Substitutions in a minibinder against a DUF177 domain-containing protein from Propionibacteriaceae

Target sequence: MNARNLDLRDPWVVSVHRLLHGSGEQVALTESLPAPEGLGSPVLGVPEEAPVDLRIRLESVSEGILASGTVSAELVGQCSRCLAYITDRVVSDIQELYFHPGRGAGDEEDLLIVDDHIDLTRPVRDAIIVDLPFSPLCREDCLGLCPSCGADLNDDPDHDHGQAIDPRWAKLAEGIDLAGGDPDN

Starting binder sequence: NRRREEEELFREYLQYKKMKKELIREIMESEDPEEHAELKEMLKEIMHMMLKIFRERERLRRRQ

Here is the predicted structure of the unmutated complex.
Amino acid sequence: MNARNLDLRDPWVVSVHRLLHGSGEQVALTESLPAPEGLGSPVLGVPEEAPVDLRIRLESVSEGILASGTVSAELVGQCSRCLAYITDRVVSDIQELYFHPGRGAGDEEDLLIVDDHIDLTRPVRDAIIVDLPFSPLCREDCLGLCPSCGADLNDDPDHDHGQAIDPRWAKLAEGIDLAGGDPDN
Amino acid sequence: NRRREEEELFREYLQYKKMKKELIREIMESEDPEEHAELKEMLKEIMHMMLKIFRERERLRRRQ
């Protein structure tokens, strides 16, 4: 019934066959996997193919497989105010239950064991997205860019907005043939 | 009664699981930084409670 959509060539799809059919009660999964597309937010995320480090314990329980542990990765993005390149590191906790076939709680979004495999993508994606900062900034008090000339106000907080520069010159310095929907800008 | 206790604990786990799903959605949709921070703290507490439930179930199983 829910057997479709698992690509066994996907490194995020892992076998739990030995855990389900062997004598072991748990197994450690310590892996570095290539990040899928769209991991994080549009403004701060893990670059596609960049390493995502998993330290996960897989444990057989009555209802299925409990996956718990941590995921960590480098984040890249841009400051919301000054567009400066930002890098950071996230370490997130995961704890998710994968149900045996037919044993789910009736929720269409339940994670399922399919053909003795589990797909780790969604738990990791959820864990990272909730740990991201609300509005990525290079620093908490970022002043952003000067709207007239694009100068980084963090380097010159007293930048010449009171300077006797003619606004026509400021617009020419920006390469404007002006304001708003100008396609040359 | 041990099996009944384990089933009740799992029912409680499912309640927290539903709350966790809703909190994740609210965190992703939040437009207020103070609300966002509060929601993330609530999520941490829910995950802590969910872990405690599985630890208690394991404890009950070992006492057989």

Every structure and outcome here is computed by a predictive model, and none is measured at the bench.

Would Phe10Met + Ile24Leu + Ile27Val + Pro33Glu tighten or loosen the starting binder's grip? Its Phe10 rests on the target's Glu63, Leu97 and Phe99, both isoleucines on Val130, and Pro33 on Phe134. Loosen it, and by a lot, in the prediction. Met10 keeps only Glu63, Leu24 shifts to the target's Asp126, and Val27 has no steady partner. Thinner hydrophobic packing at separate patches probably adds up, and the starting design remains the incumbent, the best so far.

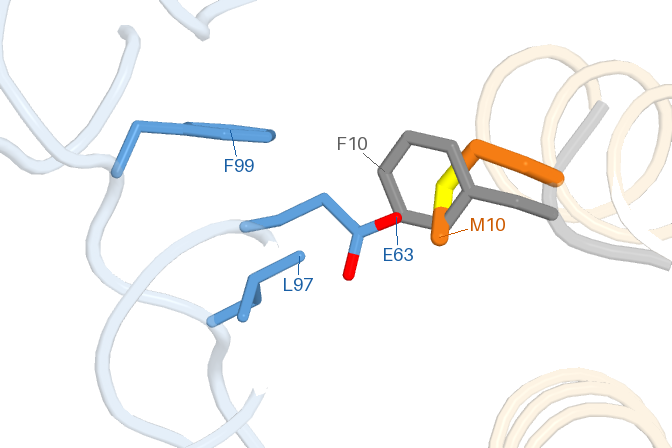
Phe10Met beside the target's Glu63, Leu97 and Phe99, with the old side chain gray, the new one orange and target residues blue. The close-ups each come from a single predicted structure, whose polar contacts are dashed; the discussion ignores those that don't recur across predictions.

Is Phe10Val + Leu14Ile + Lys21Arg + Lys40Thr likely to make the binder stickier? Besides Phe10, this alters Leu14, against the target's Ala105; Lys21, salt-bridged to Asp107 and Glu109; and Lys40, which touches Asp131 and hydrogen-bonds to Leu132's backbone. No, likely far less sticky. The model cannot place this candidate reliably, so contacts offer no explanation, though valine and threonine may be too short for their partners.

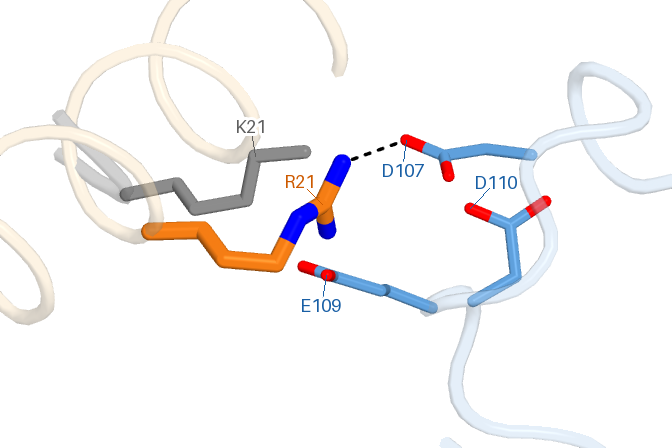
Lys21Arg with the target's Asp107, Glu109 and Asp110.

Should we worry that Lys20Ser + Ile24Glu + Glu31Arg + Arg57Asp might wreck predicted binding? The binder's Lys20 bonds to the target's Gln95 backbone and Glu96, Ile24 covers Val130, loop residue Glu31 grazes Phe134, and Arg57 pairs with Glu63. Yes, binding is predicted to worsen sharply. No trustworthy complex emerges, but removing salt bridges and adding acids plausibly suits this acidic surface poorly.

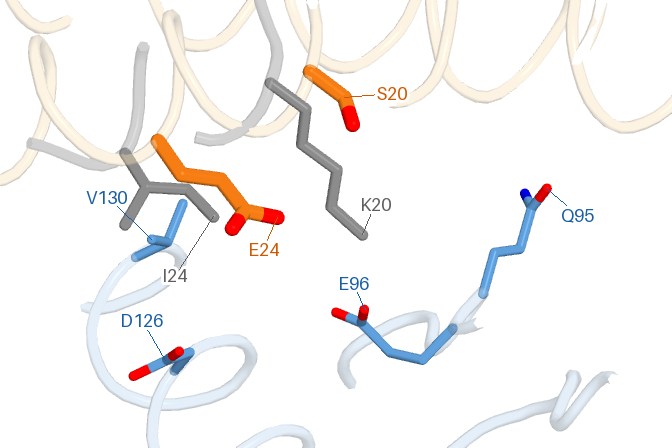
Ile24Glu and Lys20Ser with the target's Gln95, Glu96, Asp126 and Val130.

Is Phe10Lys + Ser30Val + Glu31Leu + Lys40Phe predicted to bind worse? The binder's Ser30 and Glu31 only brush the target's Phe134, while Phe10 sits by Leu97 and Lys40 by Leu132. Yes, much worse, the model says. The binder docks differently, with Phe40 on the target's Val61, Glu63 and Leu97, roughly where Phe10 was. The relocated aromatic ring may draw the binder round with it.

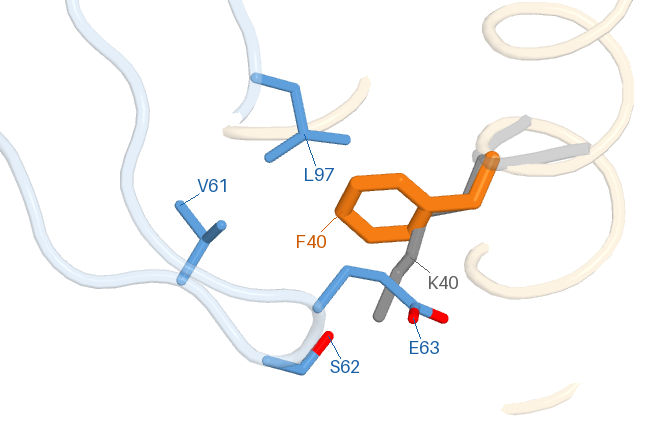
Lys40Phe with the target's Val61, Ser62, Glu63 and Leu97, the old binder laid onto the new pose.

Would Lys40Gln + Leu43His tighten or loosen the grip? On the binder's second helix, Lys40 meets the target's Asp131 and Leu132, and Leu43 lies on Val130. Tighten it, by prediction. Gln40 hydrogen-bonds to the backbone of both Val130 and Leu132, His43 keeps the Val130 packing, and the binder's Ile24 adds Asp126. A neutral amide may fit this exposed backbone better than lysine does, though neither substitution is tested alone. Both carry forward in the new incumbent.

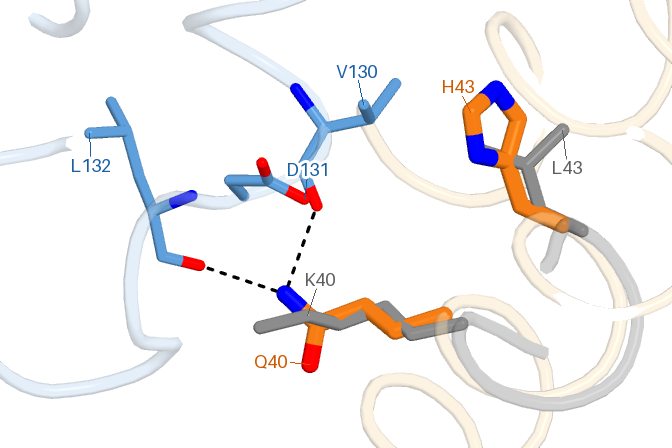
Lys40Gln and Leu43His with the target's Val130, Asp131 and Leu132.

Is Tyr13Thr + Leu14Val + Arg25Gln + Pro33Val likely to make it stickier? The incumbent's Tyr13 packs against the target's Leu97, Leu14 skims Phe99, Arg25 pairs with Glu109, and Pro33 meets Phe134. No, likely less sticky. Val14 finds the target's Ala105 and Val33 keeps Phe134, but the salt bridge goes, Thr13 hardly reaches Leu97, and the binder's Phe10 slips off it too. Uncovering that leucine is a plausible cost.

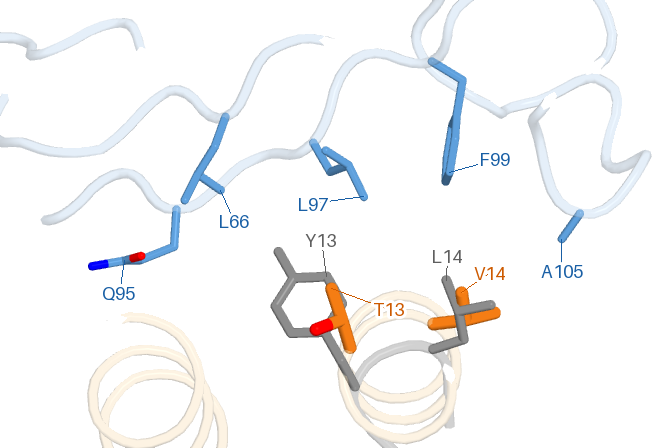
Tyr13Thr and Leu14Val with the target's Leu66, Gln95, Leu97, Phe99 and Ala105.

Might Phe10Tyr + Ser30Thr wreck modelled binding? The incumbent's Phe10 touches the target's Glu63 and Leu97, and Ser30 is at the fringe of Phe134. No, it seems to leave predicted binding alone. Tyr10 keeps only Glu63, and Thr30 stays peripheral. Losing this one contact with Leu97 appears tolerable, but the incumbent stands.

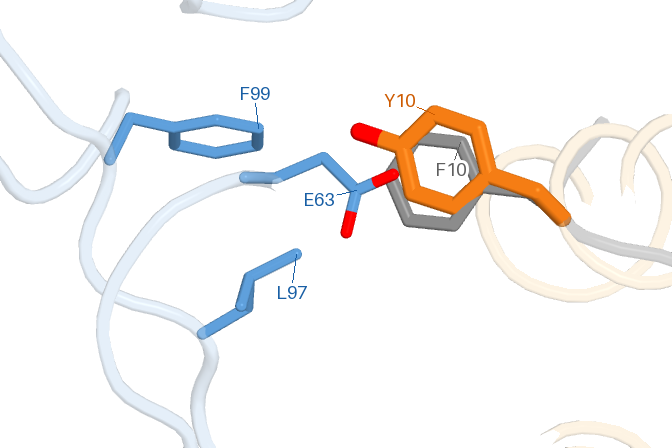
Phe10Tyr with the target's Glu63, Leu97 and Phe99.

Is Tyr13Phe + Glu31Tyr + Pro33Trp + Gln40Lys expected to bind worse? The binder's Tyr13 lies on the target's Leu97, Glu31 and Pro33 border Phe134, and Gln40 holds the Val130 and Leu132 backbone. Yes, it is predicted to be worse. The new rings keep much the same partners, while Lys40 loses the bond to Val130. That supports glutamine here without isolating its effect.

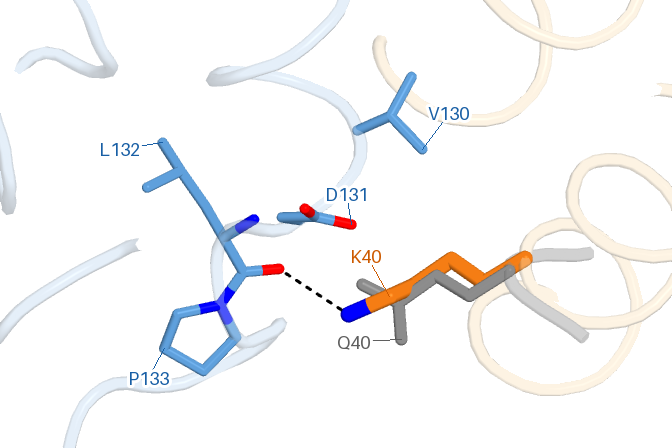
Gln40Lys with the target's Val130, Asp131, Leu132 and Pro133.

Would Phe10Tyr + Pro33Ile tighten or loosen the grip? The binder's Phe10 still meets the target's Glu63 and Leu97, and Pro33 its Phe134. Neither, likely. Tyr10 again gives up Leu97, and Ile33 packs where proline did, suggesting that Phe134 accepts different nonpolar partners. Neither substitution is kept.

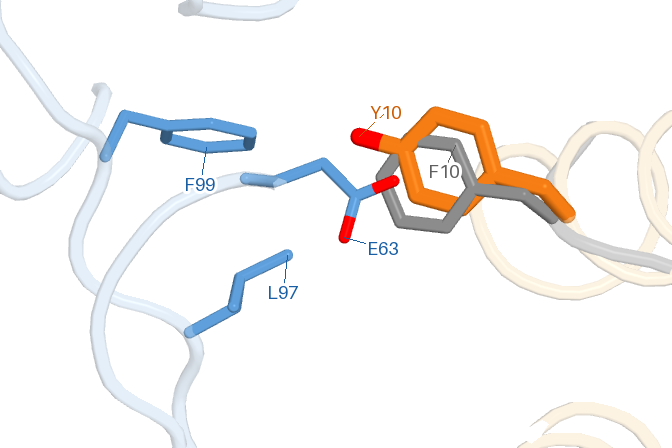
Phe10Tyr again, near the target's Glu63, Leu97 and Phe99.

Is Phe10Met + Leu14Ile + Lys21Arg + Phe54His likely to make the binder stickier? Its Phe10 and Leu14 sit by the target's Leu97 and Phe99 respectively, Lys21 pairs with Asp107 and Glu109, and Phe54 covers Val61 and Leu66. Yes, likely stickier. Met10 retains Glu63 and Leu97, Ile14 packs on Leu97 and Phe99, and Arg21 extends its salt bridges to Asp110, as its broad charged tip allows. His54 lies on the target's Leu66 and Ser68, and the binder's Tyr13 shifts to Leu66. Fuller packing and charge pairing may share the credit, and all four substitutions enter the incumbent. Met10, Ile14 and Arg21 each appeared in an earlier losing candidate, so a group's result need not apply to every member.

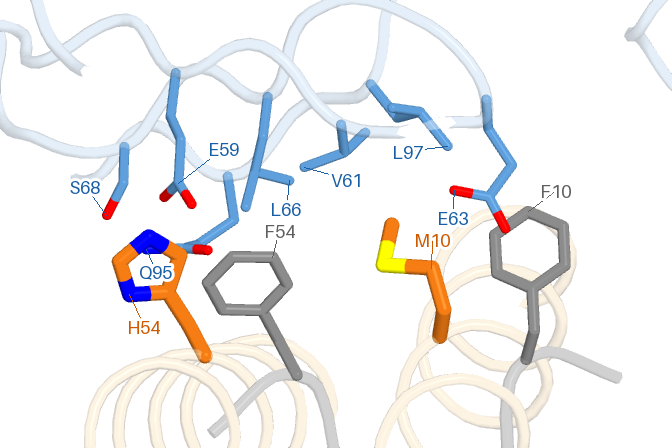
Phe54His and Phe10Met with the target's Glu59, Val61, Glu63, Leu66, Ser68, Gln95 and Leu97.

Is there reason to fear His43Val + Arg61Thr? The binder's His43 rests on the target's Val130, and Arg61 now pairs with Glu59. No, modelled binding holds about level, and the incumbent stays. Val43 still covers Val130, while Thr61 loses the salt bridge. The binder's Gln40 and Lys44 gain contacts around Val130 as Ile27 and Met28 lose theirs, so the changes may cancel.

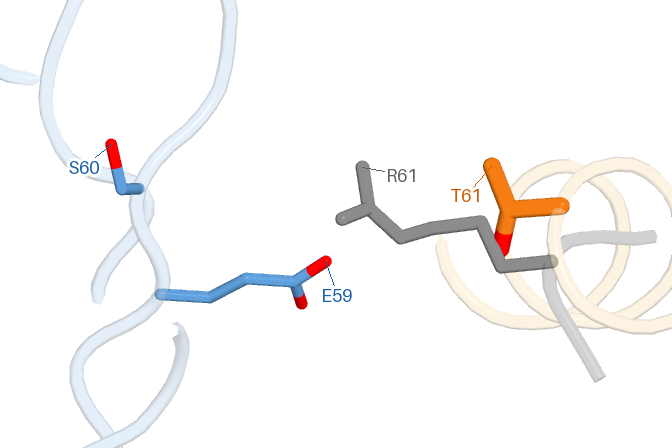
Arg61Thr with the target's Glu59 and Ser60.

Is Tyr13His + Lys20Phe + Arg21Tyr + Glu31Asp predicted to bind worse? The binder's Tyr13 packs on the target's Leu66 and hydrogen-bonds to Gln95 and the Glu96 backbone, Lys20 and Arg21 engage the nearby acids, and Glu31 grazes Phe134. Yes, far worse by prediction. His13 and Phe20 make only glancing contact. Tyr21 reaches the target's Glu96 and Glu109, but a neutral ring cannot form salt bridges. Lost charge pairing and looser packing along the target's strands probably both hurt.

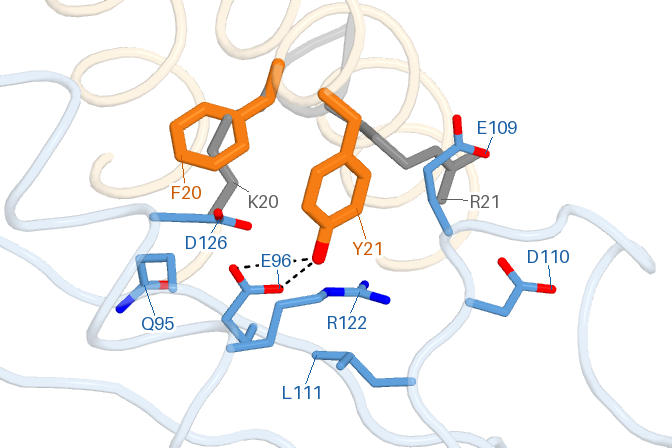
Arg21Tyr and Lys20Phe with the target's Gln95, Glu96, Glu109, Asp110, Leu111, Arg122 and Asp126.

Would Leu51Val + Glu58Asp tighten or loosen the grip? The binder's Leu51 just brushes the target's Ser68 and Gln95, and Glu58 sits near the like-charged Glu59. Probably neither, so the incumbent is unchanged. Val51 settles on Gln95, but small gains and losses elsewhere seem to balance, and Asp58 preserves the same charge mismatch.

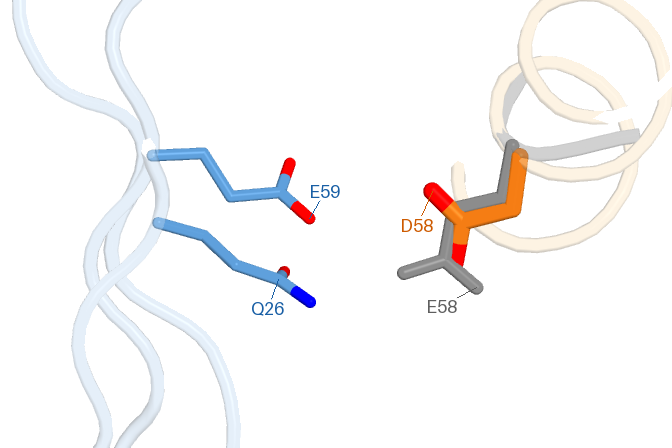
Glu58Asp with the target's Gln26 and Glu59.

Is Lys20Gln + Arg21Ile + Met50Asp + Arg61Tyr likely to make it stickier? The binder's Lys20, Arg21 and Arg61 all pair with target acids, and Met50 lies on Gln95. No, likely much less sticky. With no dependable placement the cause is uncertain, but stripping positive charges while adding a negative one could weaken attraction to the acidic target.

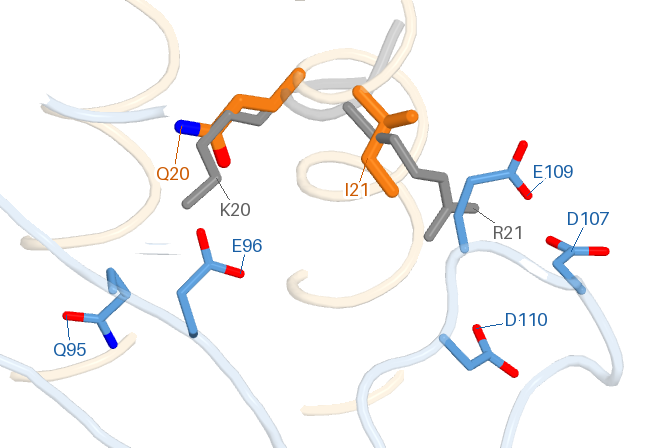
Arg21Ile and Lys20Gln with the target's Gln95, Glu96, Asp107, Glu109 and Asp110.

Should Lys20Val + Arg25Ala + Met28Val + Glu58Ala worry us? The binder's Lys20 holds the target's Gln95 backbone and Glu96, Arg25 now has no steady partner, Met28 touches Ile129, and Glu58 faces Glu59. No, predicted binding hardly moves, and the incumbent stays. Val28 keeps Ile129, and Ala58 removes the like-charge pairing. Val20 loses contact, but the binder's Lys17 takes over the Gln95 backbone bond, which may explain why Lys20 is dispensable here.

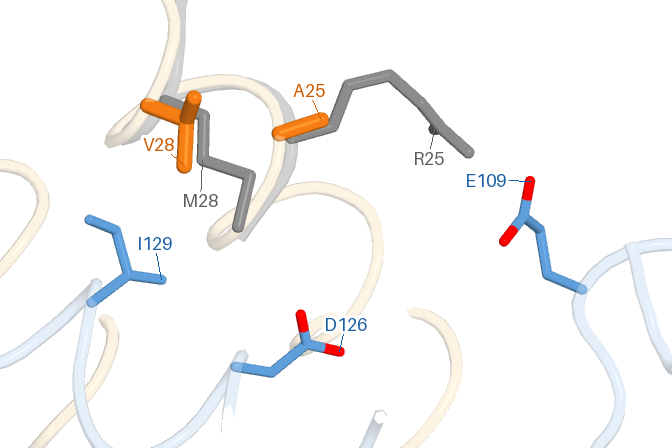
Met28Val and Arg25Ala with the target's Glu109, Asp126 and Ile129.

The best design overall carries Phe10Met + Leu14Ile + Lys21Arg + Lys40Gln + Leu43His + Phe54His. It is predicted to bind better than the start, with a confidently modelled interface.

Final binder sequence: NRRREEEELMREYIQYKKMKRELIREIMESEDPEEHAELQEMHKEIMHMMLKIHRERERLRRRQ

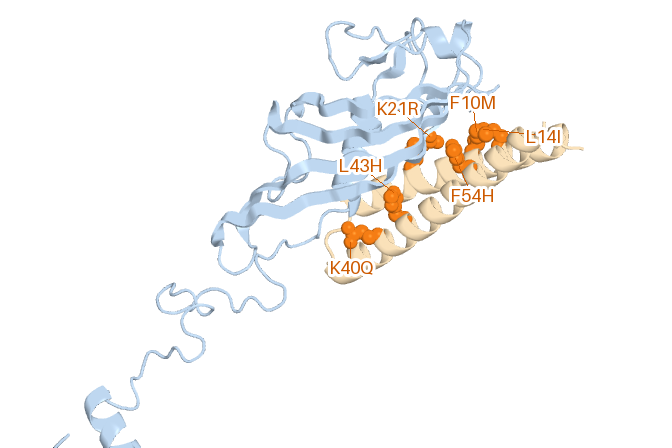
The final complex, target pale blue and binder pale orange, with side chains that differ from the start as orange spheres.

The predictions favor a binder that covers the target's hydrophobic patches and complements its acids. On the binder's first helix, Met10 and Ile14 supply nonpolar packing around the target's Leu97 and Phe99, and Tyr13 combines a ring on Leu66 with hydrogen bonding. Position 21 appears to want a positive charge, with arginine spanning the target's Asp107, Glu109 and Asp110. The binder's Ile24, Ile27 and Met28 give hydrophobic cover to the target's Val130 and Ile129. On the second helix, the favored arrangement has an amide at 40 for the target's exposed backbone, Met47 along its strand at Asp93 to Gln95, and His54 on its Leu66.

Binder positions 33, 43, 58 and 61 seem more forgiving. The predictions disfavor candidates that shrink the side chain at 13, replace Ile24, remove the charge at 21, add acids to the binding face, or put a charge at 10 with an aromatic at 40. Since every substitution comes in company, these are inferred preferences rather than isolated effects.